Scientist: How can a small helical protein grip a surface where acidic side chains lie beside exposed hydrophobic ones? The target is a B30.2/SPRY domain-containing protein from Pelodiscus sinensis.

Target sequence: MAELDFRRARSNAVNITLDSDCKHSNLSLLDKNRVVSKTESKVSREVIVIANEGFSERKQYWEVEVGDRPYWELGVLTQDMRDKMKKEKFEKLPEGRYWSLQFSGGQYNCHGKSDKIASDDDKCPVVGIFLDWEDEMITFYNVELSCPIEFIHLEFQGKLYPFFNPGGDKQYLGVRPVNVSSPLTSL

Starting 66-residue minibinder: QETAVERFLKELAKNSAKAKEALKIYQELSKELEKSGSKAGRNYMFSLRVYFYKMAKKIKKELAAQ

The two are predicted to dock like this:
């Protein structure tokens, strides 16, 4: 069942922090987990912040509060792409490999080997991202509904870093903690 | 129209009877679900794509080991 798969994905929760040295200059960090745009501006795909943590094996899960903003993009990118973006001061999106879910104008689009997503009327204020090296897929979840949005084929070996595009919005976009507590701790 | 997992199975089917049968089953099931358009149908279609993706990856690994 989709809900059981979602709960299994969440059991792989990891801590993610944002890299203040690895961001577009139009972004400001409120803290290690939350980013805002300095000004309202046109959306550009290179206006991202990259996480401190990189992964290359096993399974990782994290959740992002995106709210009701009209644009965001979330995913992972390669070490090589991270290095190119830093060198070029995030001036543009360089040639390179990345895997993402983009929300724009009420529509979802993926970058990577995936399918076209049908229109979706469901609100998704919190997105879950499941990076699964063992099954070689990246799955995006609507956390409030406990259901998948889409998955992308992962055909890569190497280190991948989470990245976050807040879409020119002054309200923060943030990585939130995922509570993977046992039932015994809730008694 | 054609899903990424369908393309994956078609490529494997060139050298695998397993993949050829998997492709046939996938096509039959996906066509039936395509008629639905319901939320339940979309959820089942997602699960179907995941299942056949994992199967295709197993088949690819088996072919590479020969």
């Amino acid at each position: 069942m989709a809900e059981l798969d979602f709960r299994r994905a969440r059991s792989n929760a990891v801590n993610i922090t944002l890299d203040s040295d690895c961001k577009h200059s139009n972004l400001s960090l409120l803290d290690k987990n939350r980013v805002v745009s300095k000004t309202e501006s046109k959306v550009s795909r290179e206006v991202i912040v990259i996480a401190n943590e990189g992964f290359s094996e096993r399974k990782q899960y994290w959740e992002v509060e995106v709210g009701d903003r009209p644009y965001w993009e979330l995913g992972v990118l390669t070490q090589d792409m991270r290095d190119k973006m830093k060198k070029e001061k995030f001036e543009k999106l360089p040639e390179g490999r990345y895997w993402s879910l983009q929300f724009s104008g009420g529509q979802y689009n993926c970058h990577g080997k995936s399918d076209k997503i049908a229109s979706d009327d469901d609100k998704c204020p919190v997105v879950g991202i499941f990076l699964d090296w063992e099954d070689e897929m990246i799955t995006f979840y609507n956390v409030e509904l406990s259901c998948p949005i889409e998955f992308i084929h992962l055909e890569f070996q190497g280190k991948l870093y989470p990245f976050f595009n807040p879409g020119g919005d002054k309200q923060y976009l943030g990585v939130r903690p995922v509570n993977v507590s046992s039932p015994l701790t809730s008694l | 129209q054609e899903t990424a997992v369908e393309r994956f199975l078609k490529e494997l089917a060139k050298n695998s009877a397993k993949a050829k049968e998997a492709l046939k089953i996938y096509q039959e099931l996906s066509k039936e679900l395509e008629k639905s358009g319901s939320k339940a149908g979309r959820n089942y279609m997602f699960s179907l794509r995941v299942y056949f993706y994992k199967m295709a990856k197993k088949i690819k690994k088996e072919l590479a080991a020969q």

Colleague: It has to cover nonpolar surface without burying unpaired charges. All structures and binding effects here come from computational prediction, not laboratory measurement.

Scientist: In the binder, R7 grazes target S114, while F46, on helix 3, rests against target P148, E150 and F151. Does R7→Q with F46→P improve binding over the start?

Colleague: No, predicted binding declines sharply, and no reliable pose emerges. Proline probably disrupts the helix, although the mutations cannot be judged separately.

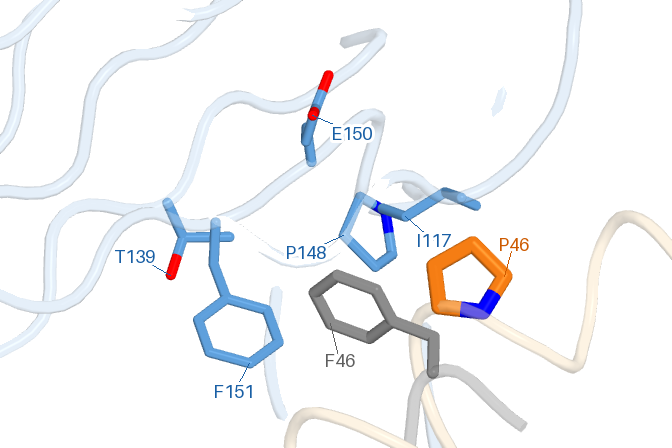
F46→P near target P148, E150 and F151, with the old side chain gray, the new one orange and target residues blue. Only one of the repeated predictions is pictured each time, with dashes for its possible hydrogen bonds; the text follows the consensus of the predictions, so the two can differ.

Scientist: Is F46→K alone, at that same patch, better, worse or a tie?

Colleague: Worse, by prediction. Lysine keeps target P148 and forms a salt bridge with target D120, but the binder shifts. The charge pair apparently cannot replace the ring's packing.

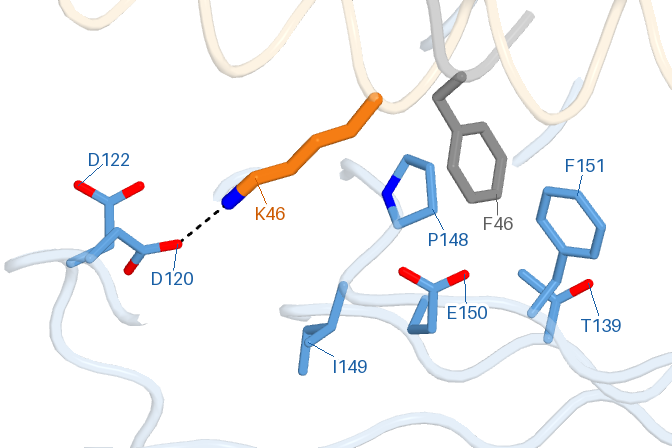
F46→K near target D120, P148 and F151.

Scientist: Imagine F46→V instead. How does affinity compare?

Colleague: Expected affinity is lower. Valine touches target P148 and I149 in a shifted pose. Though hydrophobic, it may be too short to reach target F151.

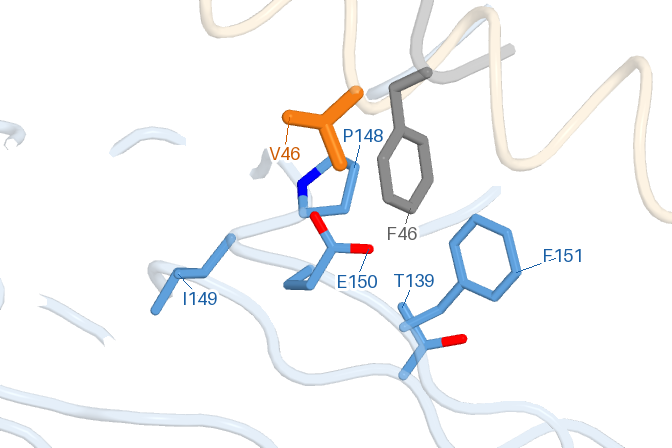
F46→V near target P148, I149 and F151.

Scientist: Binder K57 hydrogen-bonds to the target's D135 backbone and pairs with its E136. Is F46→Q with K57→L an improvement?

Colleague: No, modelled binding is neither better nor worse, so the start stays. The binder shifts, placing Q46 against target I117 and P148, and L57 against target M137 and H153. New packing may offset what is lost.

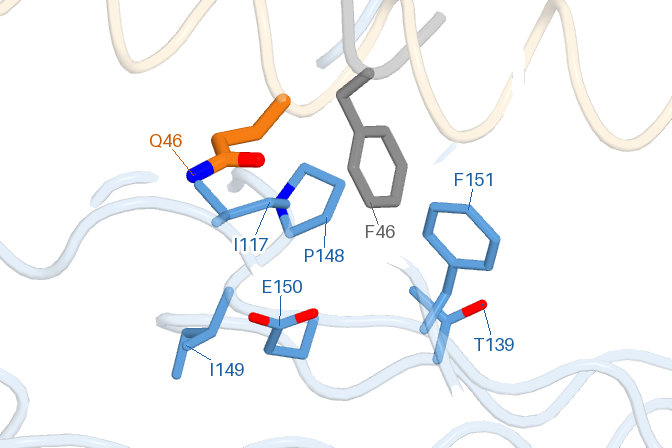
F46→Q near target I117, P148 and F151.

Scientist: Binder R49, on helix 3, lies against target F151 and forms salt bridges with target D115 and E150. Does R49→L improve binding?

Colleague: Yes, predicted binding improves, making this the best design so far. Leucine touches target D115 and F151 without those bridges, and binder V5 gains a backbone hydrogen bond to D115. Nonpolar packing and these small adjustments may outweigh the lost charge pairs.

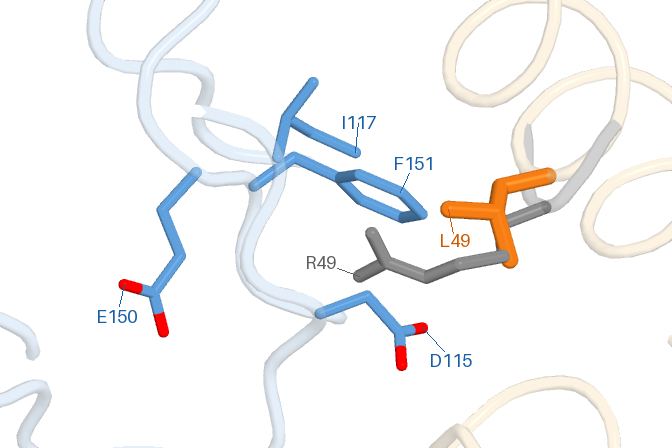
R49→L near target D115, E150 and F151.

Scientist: Binder F46 now contacts target I117, T139, P148 and F151, while its neighbor S47 brushes target M1, A2 and D5. How would you tag F46→N with S47→D?

Colleague: Far worse in the prediction, with no dependable pose. Losing the ring could hurt, as could placing an acid near target D5.

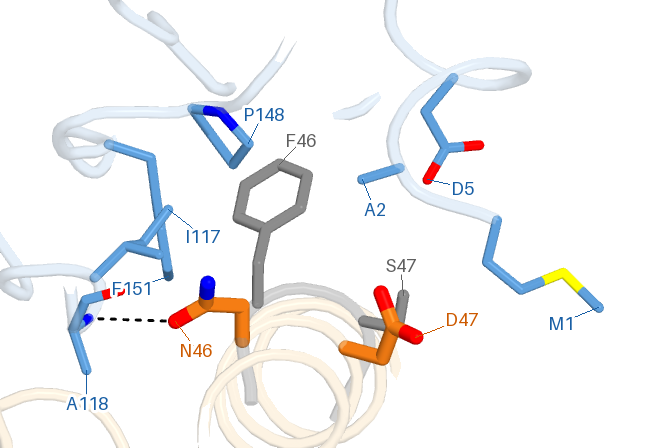
F46→N and S47→D near target A2, D5, P148 and F151.

Scientist: Binder Y53, further along helix 3, touches target E136, M137, F151 and H153 and hydrogen-bonds to the E136 backbone. How would affinity compare with F46→L and Y53→Q?

Colleague: Computed affinity is much lower, and the binder cannot be placed with confidence. Removing both rings probably strips away central packing, though each one's share is unknown.

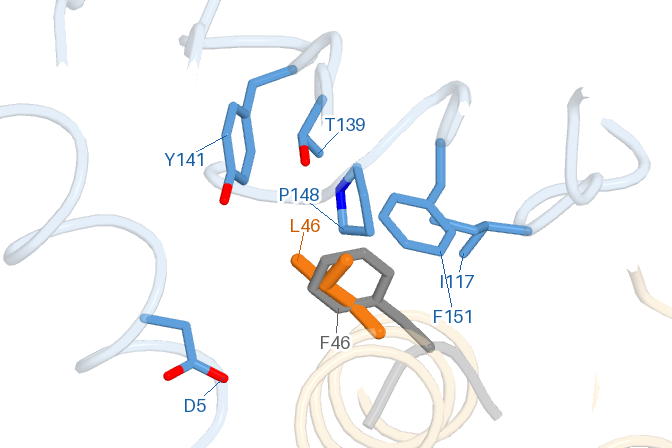
F46→L near target I117, T139, P148 and F151.

Scientist: On the same helix, R42 touches target I117 and A118 and pairs with target D122, while K54 pairs with target D135. Is R42→M with K54→E an improvement?

Colleague: No, a large predicted regression. Methionine only skims target I117, A118 and S119, and glutamate sits near the like-charged D135. Lost attraction plus new repulsion is a likely explanation.

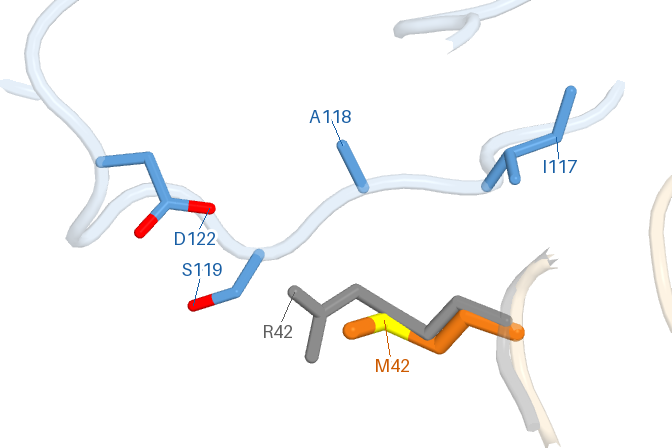
R42→M near target I117, A118 and D122.

Scientist: Binder K39, also on helix 3, hydrogen-bonds to the target's L145 backbone. Does binding improve with K39→Q plus F46→A, which removes the ring from target P148 and F151?

Colleague: No, modelled binding falls steeply. Glutamine hydrogen-bonds to target D122, and alanine keeps only target I117 and P148. The pose shifts and binder R42 loses its salt bridge, so the damage may extend beyond the mutated sites.

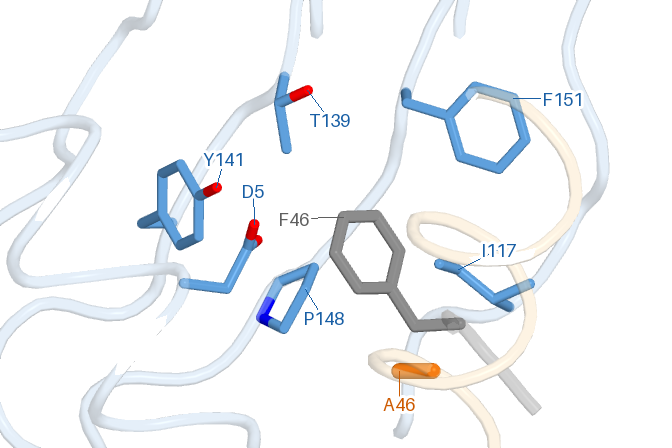
F46→A near target I117, P148 and F151.

Scientist: Binder S47 scarcely reaches the target's N-terminus, and binder K57 engages target D135 and E136. Is S47→Y with K57→R better, worse or a tie?

Colleague: Worse, as predicted. Tyrosine covers target M1, A2 and D5 and hydrogen-bonds to the A2 backbone, while arginine bridges to both D135 and E136. Binder A4 and K39 lose contacts elsewhere, but the contacts do not clearly explain the decline.

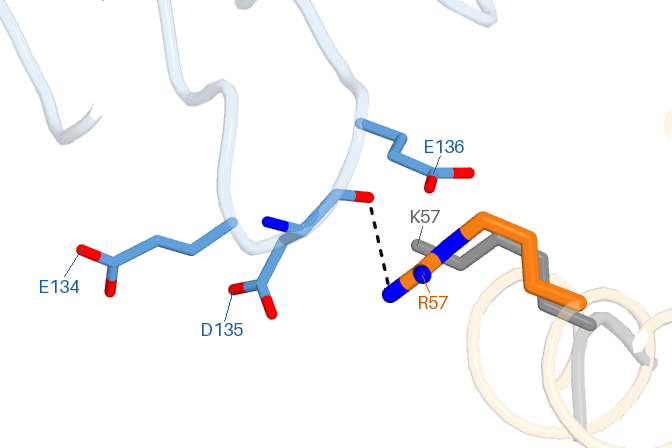
K57→R near target E134, D135 and E136.

Scientist: Binder A4, on helix 1, touches target K113 and makes a backbone hydrogen bond to target D115. Binder L49 meets target D115 and F151. Imagine A4→R with L49→Y: what happens to affinity?

Colleague: Expected affinity is much lower. Arginine adds a salt bridge to D115 and reaches target H153, while tyrosine hydrogen-bonds to D115 and reaches target I117. Binder V5 loses its backbone bond to D115, so crowding there is one possible cause.

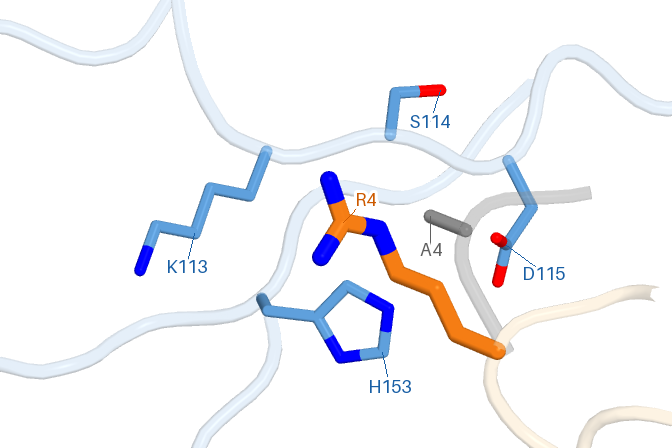
A4→R near target K113, D115 and H153.

Scientist: From those same residues and contacts, is A4→Q with L49→R an improvement?

Colleague: Yes, a predicted improvement, and it becomes the best design so far. Glutamine lies along target K113, S114 and D115, keeping the backbone bond, and arginine recovers its bridges to target D115 and E150. This candidate differs from the start only by A4→Q, which suggests that glutamine helps, perhaps by covering more of that target loop.

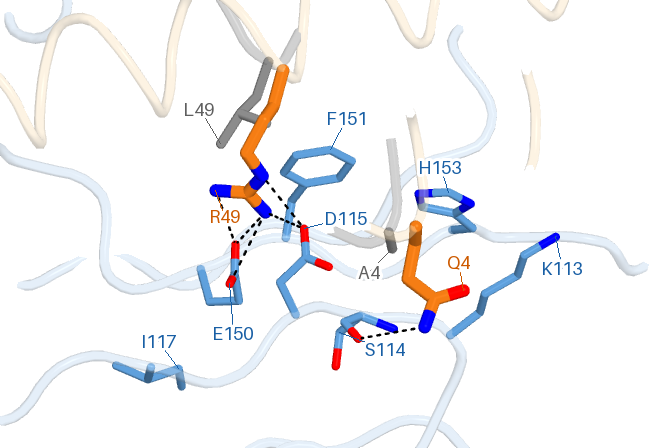
A4→Q and L49→R near target K113, S114, D115 and E150.

Scientist: Binder K39 now pairs with target D122, and binder R49 with target D115 and E150. Does K39→V with R49→Y improve binding?

Colleague: No, computed binding declines greatly. Valine makes no lasting contact, and tyrosine settles against target I117 and F151 as the binder shifts. The lost salt bridges may matter. Both candidates with Y49 fare badly, but neither isolates it.

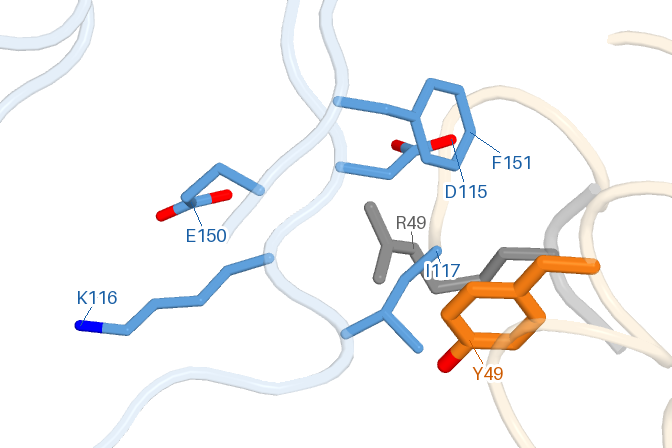
R49→Y near target D115, I117, E150 and F151.

Scientist: N43 and S47, on the binder's helix 3, have no stable target contact in this design. Which tag fits N43→L with S47→Y?

Colleague: Better, by prediction, and both are carried forward. Leucine touches target A2 and P148. Tyrosine covers target M1, A2, D5 and P148, hydrogen-bonding to D5. Together they probably extend the interface onto the target's N-terminus. Since S47→Y also appears in a losing candidate, its value may depend on the surrounding sequence.

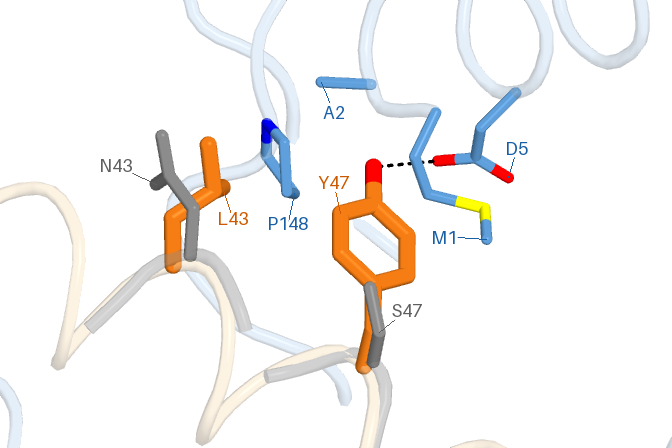
N43→L and S47→Y near target M1, A2, D5 and P148.

Scientist: Binder V5, on helix 1, only brushes target F151 and H153. With V5→A alone, how does affinity compare with the best design so far?

Colleague: Modelled affinity is lower. Alanine has no persistent target contact. Valine may support local packing, but such faint contacts leave the reason uncertain.

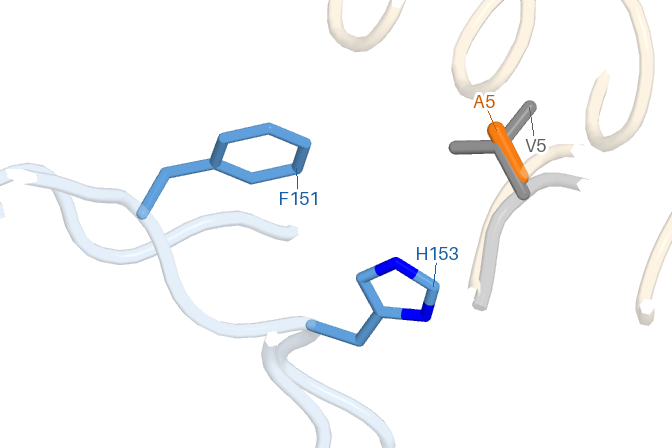
V5→A near target F151 and H153.

Scientist: Which design comes out best overall?

Colleague: The one carrying A4→Q, N43→L and S47→Y, with R49 restored. It is predicted to bind far better than the start, with a confidently modelled interface.

Its sequence: QETQVERFLKELAKNSAKAKEALKIYQELSKELEKSGSKAGRLYMFYLRVYFYKMAKKIKKELAAQ

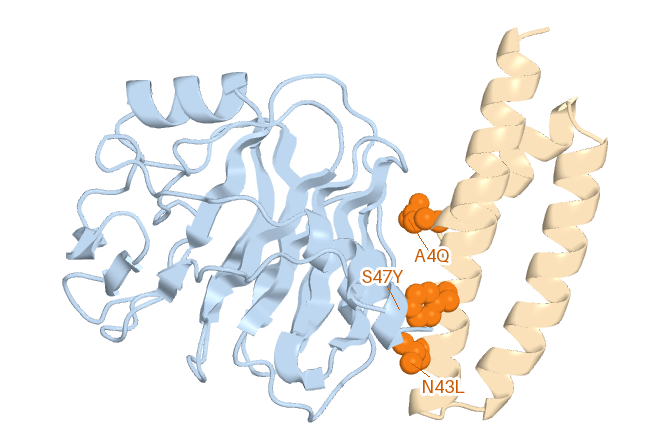
The final complex, with the target pale blue, the binder pale orange and side chains that differ from the start as orange spheres.

Scientist: What does this target want from a binder?

Colleague: The predictions favor a helix with an aromatic center: F46 against target P148 and F151, and Y53, supported by V50, against target M137 and F151. Around it they favor basic side chains facing acids, with K39 or R42 near target D122, and K54 and K57 near target D135 and E136. Binder position 49 accepts arginine or leucine. At the edges, they favor glutamine at binder position 4, valine at 5, and the L43 and Y47 pair over the target's N-terminus.

They disfavor lysine or valine at binder position 46 and alanine at 5. Other replacements of F46 at best tie, in combination. Tyrosine at 49, acids at 47 or 54, and loss of Y53 also look risky, though that evidence comes from paired mutations.